# Side-chain changes in a minibinder against an AbiEi antitoxin domain protein

The target was the AbiEi antitoxin C-terminal domain-containing protein from Bifidobacterium.

Target sequence: MILHRLAFVGAVRKLDNASAYRTEDANTLYGRGAIIHSVAPYGTVCCAVTAAWVWLGGEFPKTIDIVSTSHFRTLTYGRKIRVFNRNAPQGHLTSIGDLHITTPQRTACDIALLSEEEAGEIYANETVCALMETYGFRPTDCLDILAANRFWQNSPRAKQFFRIIEHCF

Starting binder: MTDEAKLLKKISENRDSHNFIIHIKETDNGDGTYTLTIKFAGEEFNIIVTEEQEEKLVEKLAKLL

In silico complex, binder last:
Amino acid sequence: MILHRLAFVGAVRKLDNASAYRTEDANTLYGRGAIIHSVAPYGTVCCAVTAAWVWLGGEFPKTIDIVSTSHFRTLTYGRKIRVFNRNAPQGHLTSIGDLHITTPQRTACDIALLSEEEAGEIYANETVCALMETYGFRPTDCLDILAANRFWQNSPRAKQFFRIIEHCF
Amino acid sequence: MTDEAKLLKKISENRDSHNFIIHIKETDNGDGTYTLTIKFAGEEFNIIVTEEQEEKLVEKLAKLL
């Protein structure tokens, strides 16, 4: 298969058996933003593990995470569209090119709020620390978001997570 | 211009752009050739190749991408 050969030499990264993005596009913030804008449902807000990939790079996400109240049944490039219905006010949102996405601080909160099943292979501590180091925010910024949204599922565990991180650094 | 030449030109013209998902479907024609249906930058290309020609195309694409 020609696409597999292109992936083997590192020219592209496969999304599925028939689709790929250029490896070079995944090396920049705006390239990763454009890739997710092409993969995600039109007009949606990228969040959680998918947003973390846009902000940080690394392994392409296994789900396409969005903020929505709607249910999405169709796969996109073999990936489930995973919906989070937590409110995202304008202060939690930004844009990377045409991509609507949660801010690094809100993305860190989403990661800390994931259940063990939802997190999959993602290491929450490593991901959150990388977001804070790369984008220059602190655990207190995330604690403020959680304090304003105390009824979100797993909020007490997420608060403990950020309190621990704060004291370890 | 052949579809192969059009594809290579399109990729070359779009090297500095983002958001290009490349889609490749390979169909075995049953006669020692394959039809490559390639979607790139909003355009579709259909290229018939032998295995040897496919290897050469991989080399050209890897250089341009």

All structures and binding outcomes here were computed predictions, and none was measured experimentally.

## 1. N19T

Binder loop residue Asn19 rested against target Ala34 and made a backbone hydrogen bond to target Ser38. With threonine, predicted binding was essentially unchanged, so the starting sequence remained the working design. Thr19 kept the Ala34 contact without the hydrogen bond, suggesting that this bond alone contributed little.

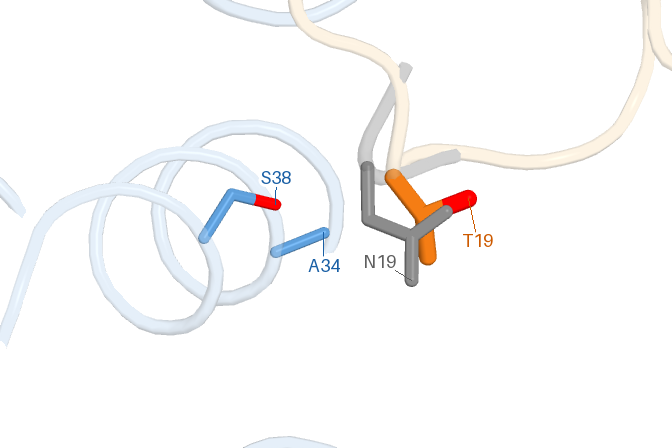
N19T beside target Ala34 and Ser38, with the old side chain gray, the new one orange and target residues blue. Only one of the repeated predictions is pictured each time, with dashes for its possible hydrogen bonds; the description keeps to bonds found in a majority of the models.

## 2. R15K, I21E, L61F

In the binder, Arg15 made a backbone hydrogen bond to target Arg22, Ile21 nestled against target Leu15, Ser38 and Tyr77, and Leu61 met target Leu6. Computed binding went down sharply, and the variant was dropped. It could not be placed reliably on the target. Putting a charge in Ile21's largely nonpolar site was a plausible cause, though not an isolated one.

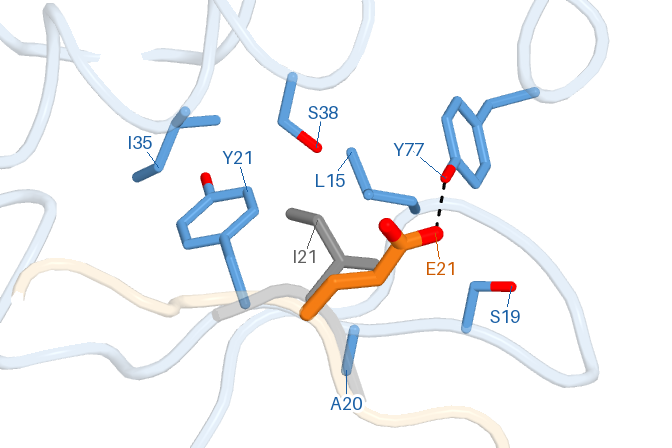
I21E among target residues including Leu15, Ser38 and Tyr77.

## 3. I24F, E55Q, L61Y

Ile24, on the binder's first strand, touched target Ile2 and Leu3. On its second helix, Glu55 formed a salt bridge with target Arg5, and Leu61 contacted target Leu6. The variant scored below the working design and was discarded. Phe24 additionally reached Leu6 and Tyr61 reached Ile2, while binder Glu51 took over the salt bridge. Binder His18 lost its hydrogen bond to target Asp25, among other shifts, so the two rings may have displaced the binder.

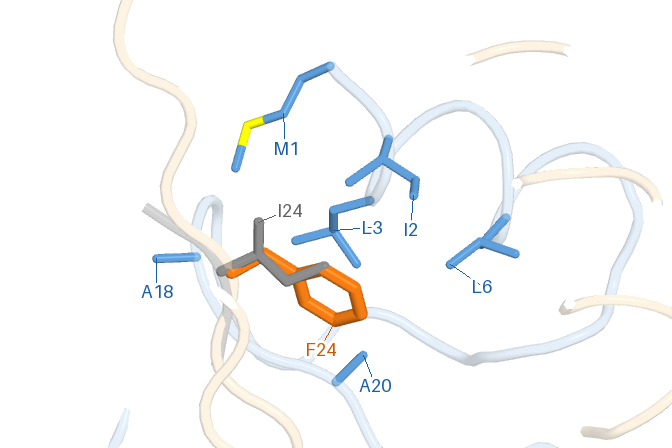
I24F with target Ile2, Leu3, Leu6 and Ala18.

## 4. E26Q

Binder Glu26, also on the first strand, lay against target Met1. Removing its charge left computed binding about level, and glutamate stayed. Gln26 only grazed target Met1 and Ile2, which suggested a peripheral position.

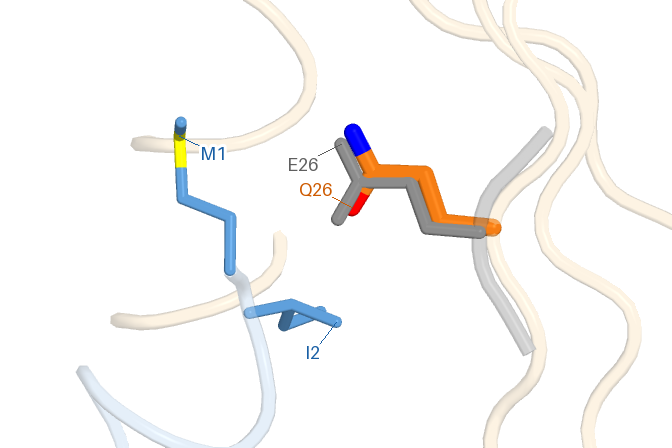
E26Q near target Met1 and Ile2.

## 5. F20A

Binder Phe20 only brushed target Ala20, Tyr21, Arg22 and Asp25. The alanine variant scored alongside the working design and was not kept. The new methyl group settled against target Ala34 and Ile35, while binder Asn19 lost its Ala34 contact and binder Glu55 its salt bridge. Gains and losses may have cancelled.

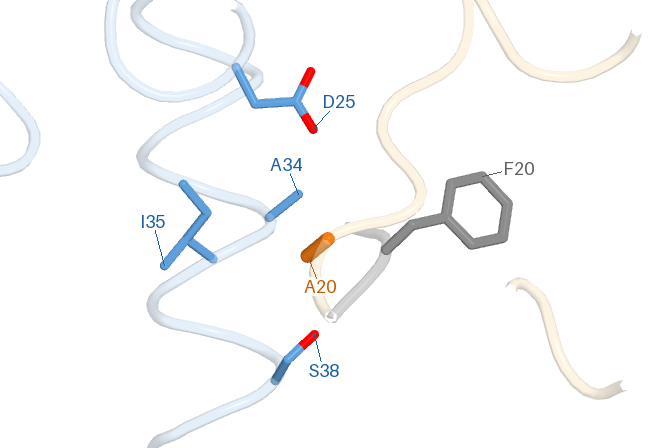
F20A with target Asp25, Ala34, Ile35 and Ser38.

## 6. I24M

Besides touching target Ile2 and Leu3, binder Ile24 paired backbone to backbone with target Ala18. Predicted binding hardly moved with methionine, so isoleucine remained. Met24 preserved these contacts and added target Leu6, although binder Ile22 no longer rested on target Ala20. The site apparently accepted a flexible hydrophobic replacement.

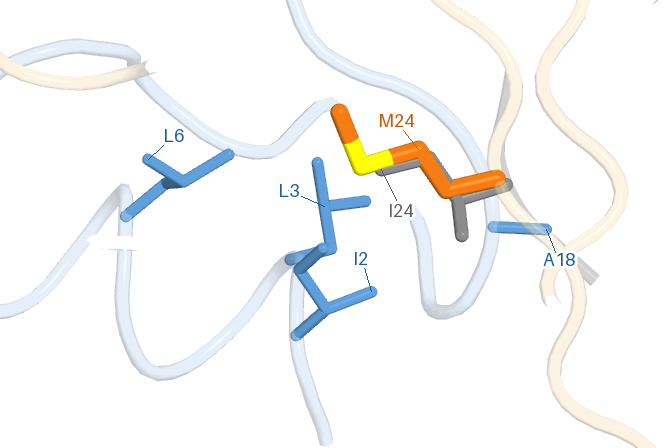
I24M beside target Ile2, Leu3, Leu6 and Ala18.

## 7. N19L, I21V, L65V

Binder Asn19 contacted target Ala34 and Ser38, Ile21 sat against target Leu15, Ser38 and Tyr77, and the terminal Leu65 leaned on target Arg22. Together the changes were predicted to diminish binding greatly, and none was kept. Leu19 touched target Asp25, Ala34 and Ile35, and Val65 touched target Ala11 and Arg22. However, Val21 made only glancing contacts, and the loop lost its hydrogen bonds to target Ser38 and Asp25. The added packing probably could not compensate for a poorly seated loop.

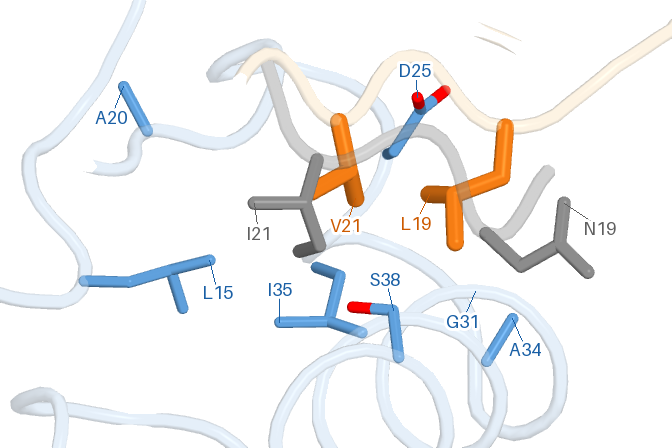
I21V and N19L with target Leu15, Asp25, Ala34, Ile35 and Ser38.

## 8. H23V

His23, on the binder's first strand, lay against target Ala18. Valine made no appreciable difference to computed binding and was not adopted. It merely skimmed target Ala18 and Ser19, and binder Ile22 lost its packing with target Ala20, so the histidine seemed dispensable.

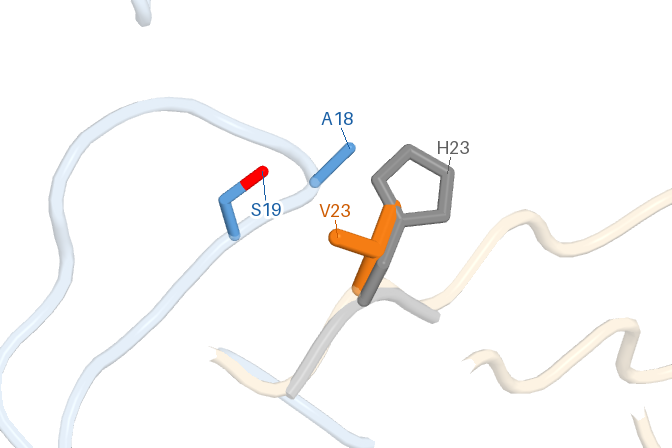
H23V next to target Ala18 and Ser19.

## 9. E55A, V58A, E59K

On the binder's second helix, Glu55 paired with target Arg5, Val58 touched target Ile2 and Arg5, and Glu59 had no lasting contact. Predicted binding was roughly unchanged, and the working design stood. Ala58 retained both contacts, Ala55 scarcely reached Arg5, and Lys59 stayed unengaged. The salt bridge appeared unnecessary.

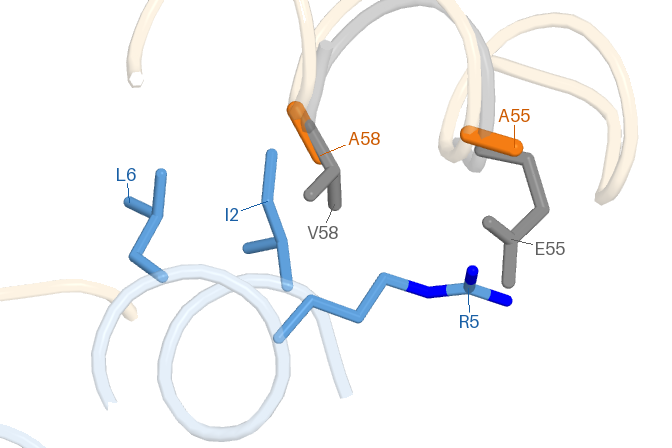
V58A and E55A with target Ile2, Arg5 and Leu6.

## 10. S17E

Binder loop residue Ser17 made a backbone hydrogen bond to target Arg22. The variant scored about the same as the working design, which kept serine. Glu17 made the same bond, as might be expected of a main-chain interaction, though binder Asn19 slipped off target Ala34.

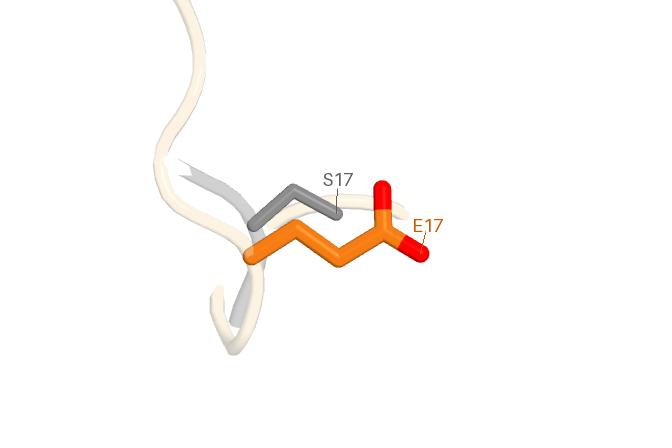
S17E, with no target residue close enough to be drawn.

## 11. N19G

This change removed the side chain of binder Asn19, which rested on target Ala34. Computed binding went up, and the variant became the working design. Gly19 kept the backbone hydrogen bond to target Ser38 and added one to target Asp25, while packing against target Ala34 and Ala20 was lost. Glycine's small size and conformational freedom probably let the loop backbone approach more closely.

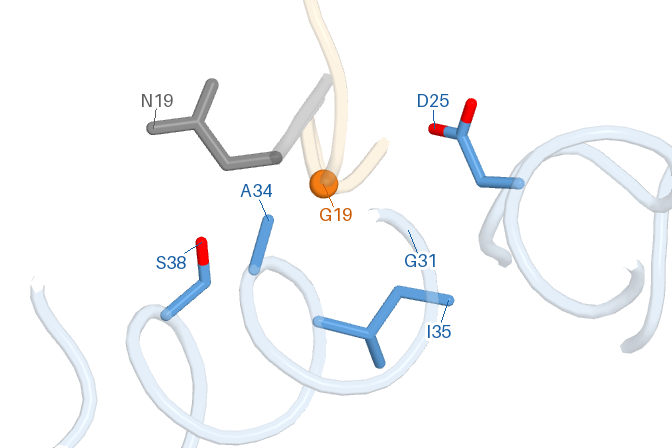
N19G with target Asp25, Gly31, Ala34, Ile35 and Ser38.

## 12. H18Y, A62S, L65E

Binder His18 hydrogen-bonded to target Asp25 and lay over target Gly31. Ala62 grazed target Leu6, Val9 and Ala11, and Leu65 touched target Arg22. Predicted binding was reduced, so the changes were dropped. Tyr18 kept only the Gly31 contact, Ser62 behaved like alanine, and Glu65 sat near target Glu24. Charge repulsion and the lost hydrogen bond could each have contributed.

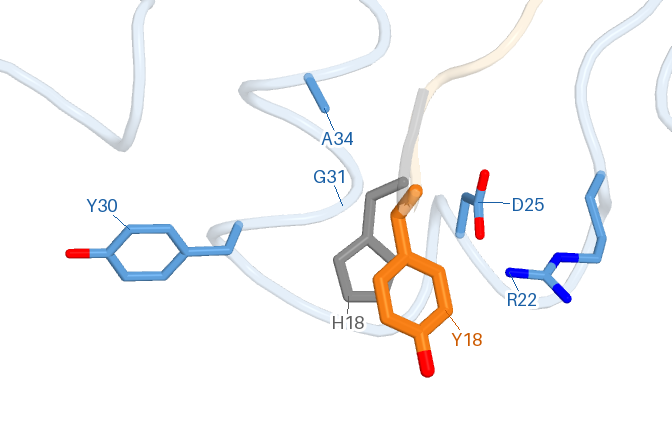
H18Y near target Asp25, Tyr30 and Gly31.

## 13. H18E, G19D, K60E

Binder His18 and Gly19 both hydrogen-bonded to target Asp25, Gly19 also bonded to target Ser38, and Lys60 had no persistent contact. This variant scored far below the working design and was set aside. Neither new glutamate engaged the target, and Asp19 only brushed Ser38, although binder Phe20 moved onto target Asp25 and Ala34. Asp25 likely repelled the two new loop carboxylates, and losing glycine may have compounded the effect.

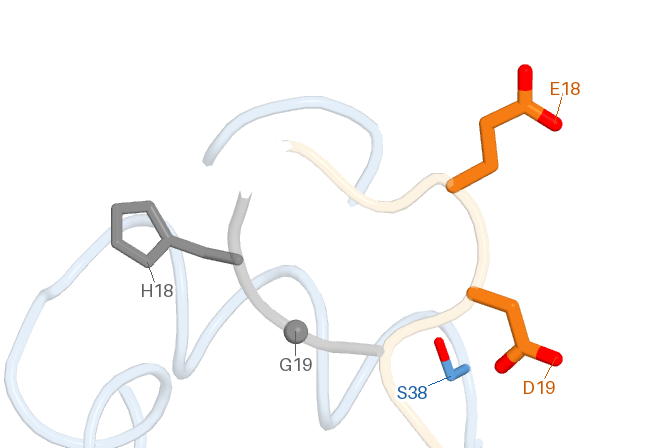
G19D and H18E near target Ser38, with the old binder laid onto the new pose.

## 14. H18L, H23K, F40Y

Binder His18 contacted target Asp25 and Gly31, His23 touched target Ala18, and Phe40, on the second strand, had no stable target contact. The combination was predicted to boost binding and became the working design, with Gly19 retained. Leu18 gave up the Asp25 hydrogen bond and lay against target Tyr30 and Gly31. Lys23 ran along target Tyr77 and hydrogen-bonded to it, while Tyr40 stayed out of contact. Either new interaction could have explained the gain, but neither was tested alone.

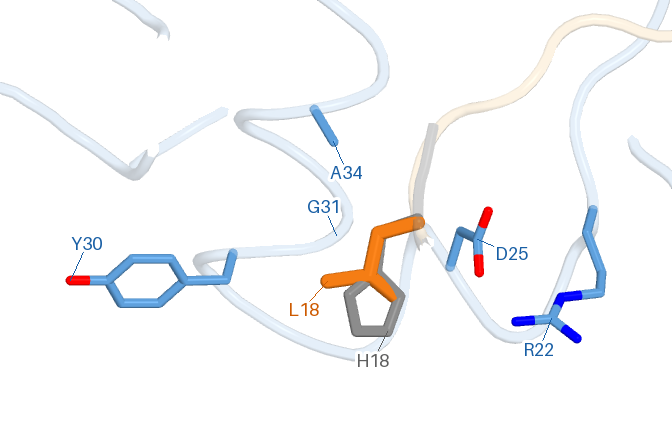
H18L with target Asp25, Tyr30 and Gly31.

## 15. E26I

In this working design, binder Glu26 only skimmed target Met1 and Ile2. Computed binding held steady with isoleucine, which was not retained. Ile26 made the same faint contacts, so added hydrophobicity apparently found little to grip.

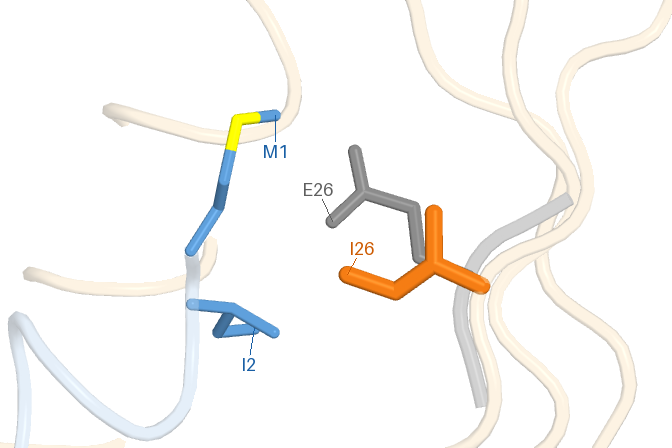
E26I beside target Met1 and Ile2.

## 16. L18E, G19D, E54D

Binder Leu18 touched target Tyr30 and Gly31, and Gly19 bonded to target Asp25 and Ser38. Binder Glu54 lay against target Ile2 and hydrogen-bonded to its backbone. Predicted binding was greatly reduced, and the variant was discarded. Glu18 and Asp19 scarcely reached Ser38, binder Arg15 lost its bond to target Arg22, and Asp54 switched to a salt bridge with target Arg5. As in variant 13, the acidic pair probably unseated the loop.

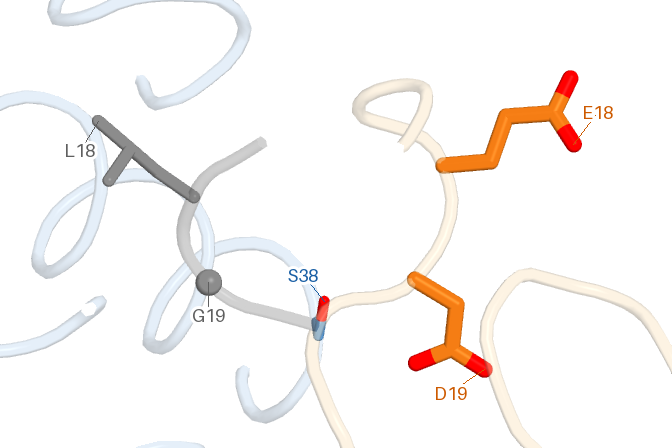
L18E and G19D near target Ser38, with the old binder superimposed on the new pose.

## 17. E26Q

Binder Glu26, still in faint contact with target Met1 and Ile2, again became glutamine. The variant scored level with the working design and was not carried forward. Its contacts stayed marginal, consistent with charge mattering little here.

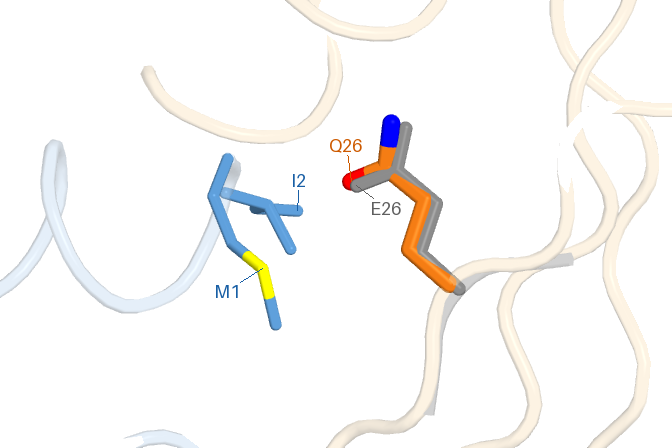
E26Q alongside target Met1 and Ile2.

## 18. K23L, E54N, L57F

Binder Lys23 engaged target Tyr77, while Glu54 and Leu57 both contacted target Ile2. Computed binding went down, and the working design was retained. Leu23 only grazed target Ala18 and Ser19, Asn54 hardly reached Ile2, and Phe57 kept its Ile2 contact. Losing the hydrogen bonds from binder positions 23 and 54 was a likely cause, though the effects were not separated.

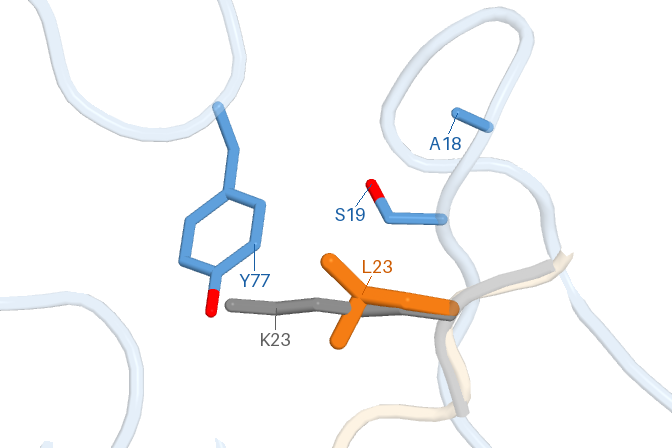
K23L with target Ala18, Ser19 and Tyr77.

## The best design and what the predictions favored

Variant 14 was the best overall. It carried H18L, N19G, H23K and F40Y, and its predicted binding was far above the starting design's.

Final binder: MTDEAKLLKKISENRDSLGFIIKIKETDNGDGTYTLTIKYAGEEFNIIVTEEQEEKLVEKLAKLL

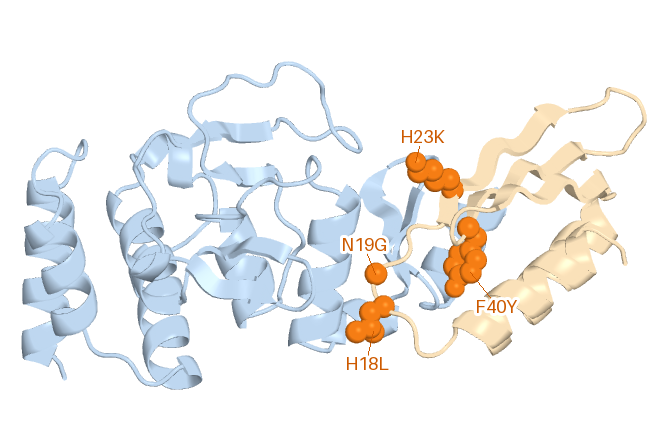
The final complex, with the target pale blue, the binder pale orange and side chains that differ from the start as orange spheres.

The predictions favored a closely seated binder loop. Glycine at 19, bonding through its backbone to target Asp25 and Ser38, was the only single change that improved computed binding. Around it, Leu18 covered target Tyr30 and Gly31, Ile21 filled the site by target Leu15 and Tyr77, and positions 15 and 17 made backbone bonds to target Arg22.

On the binder's first strand, Ile22 and Ile24 paired with the backbone of target Ala20 and Ala18, while the long, polar Lys23 reached target Tyr77. Isoleucine or methionine suited position 24. Together with binder Leu36, Leu57, Val58 and Leu61, it formed a nonpolar surface for target Ile2, Leu3 and Leu6, with binder Glu54 bonding to the Ile2 backbone. Binder positions 17, 20, 26, 55, 58 and 59 tolerated the replacements made in variants that scored level.

The predictions argued most strongly against acidic residues at binder positions 18 and 19 together, and against charging or shortening Ile21. Aromatic rings at 24 and 61, shorter side chains at 54 and an acid at 65 also appeared only in variants with reduced predicted binding. All these cautions came from combined changes, so the blame on any single residue remained an inference.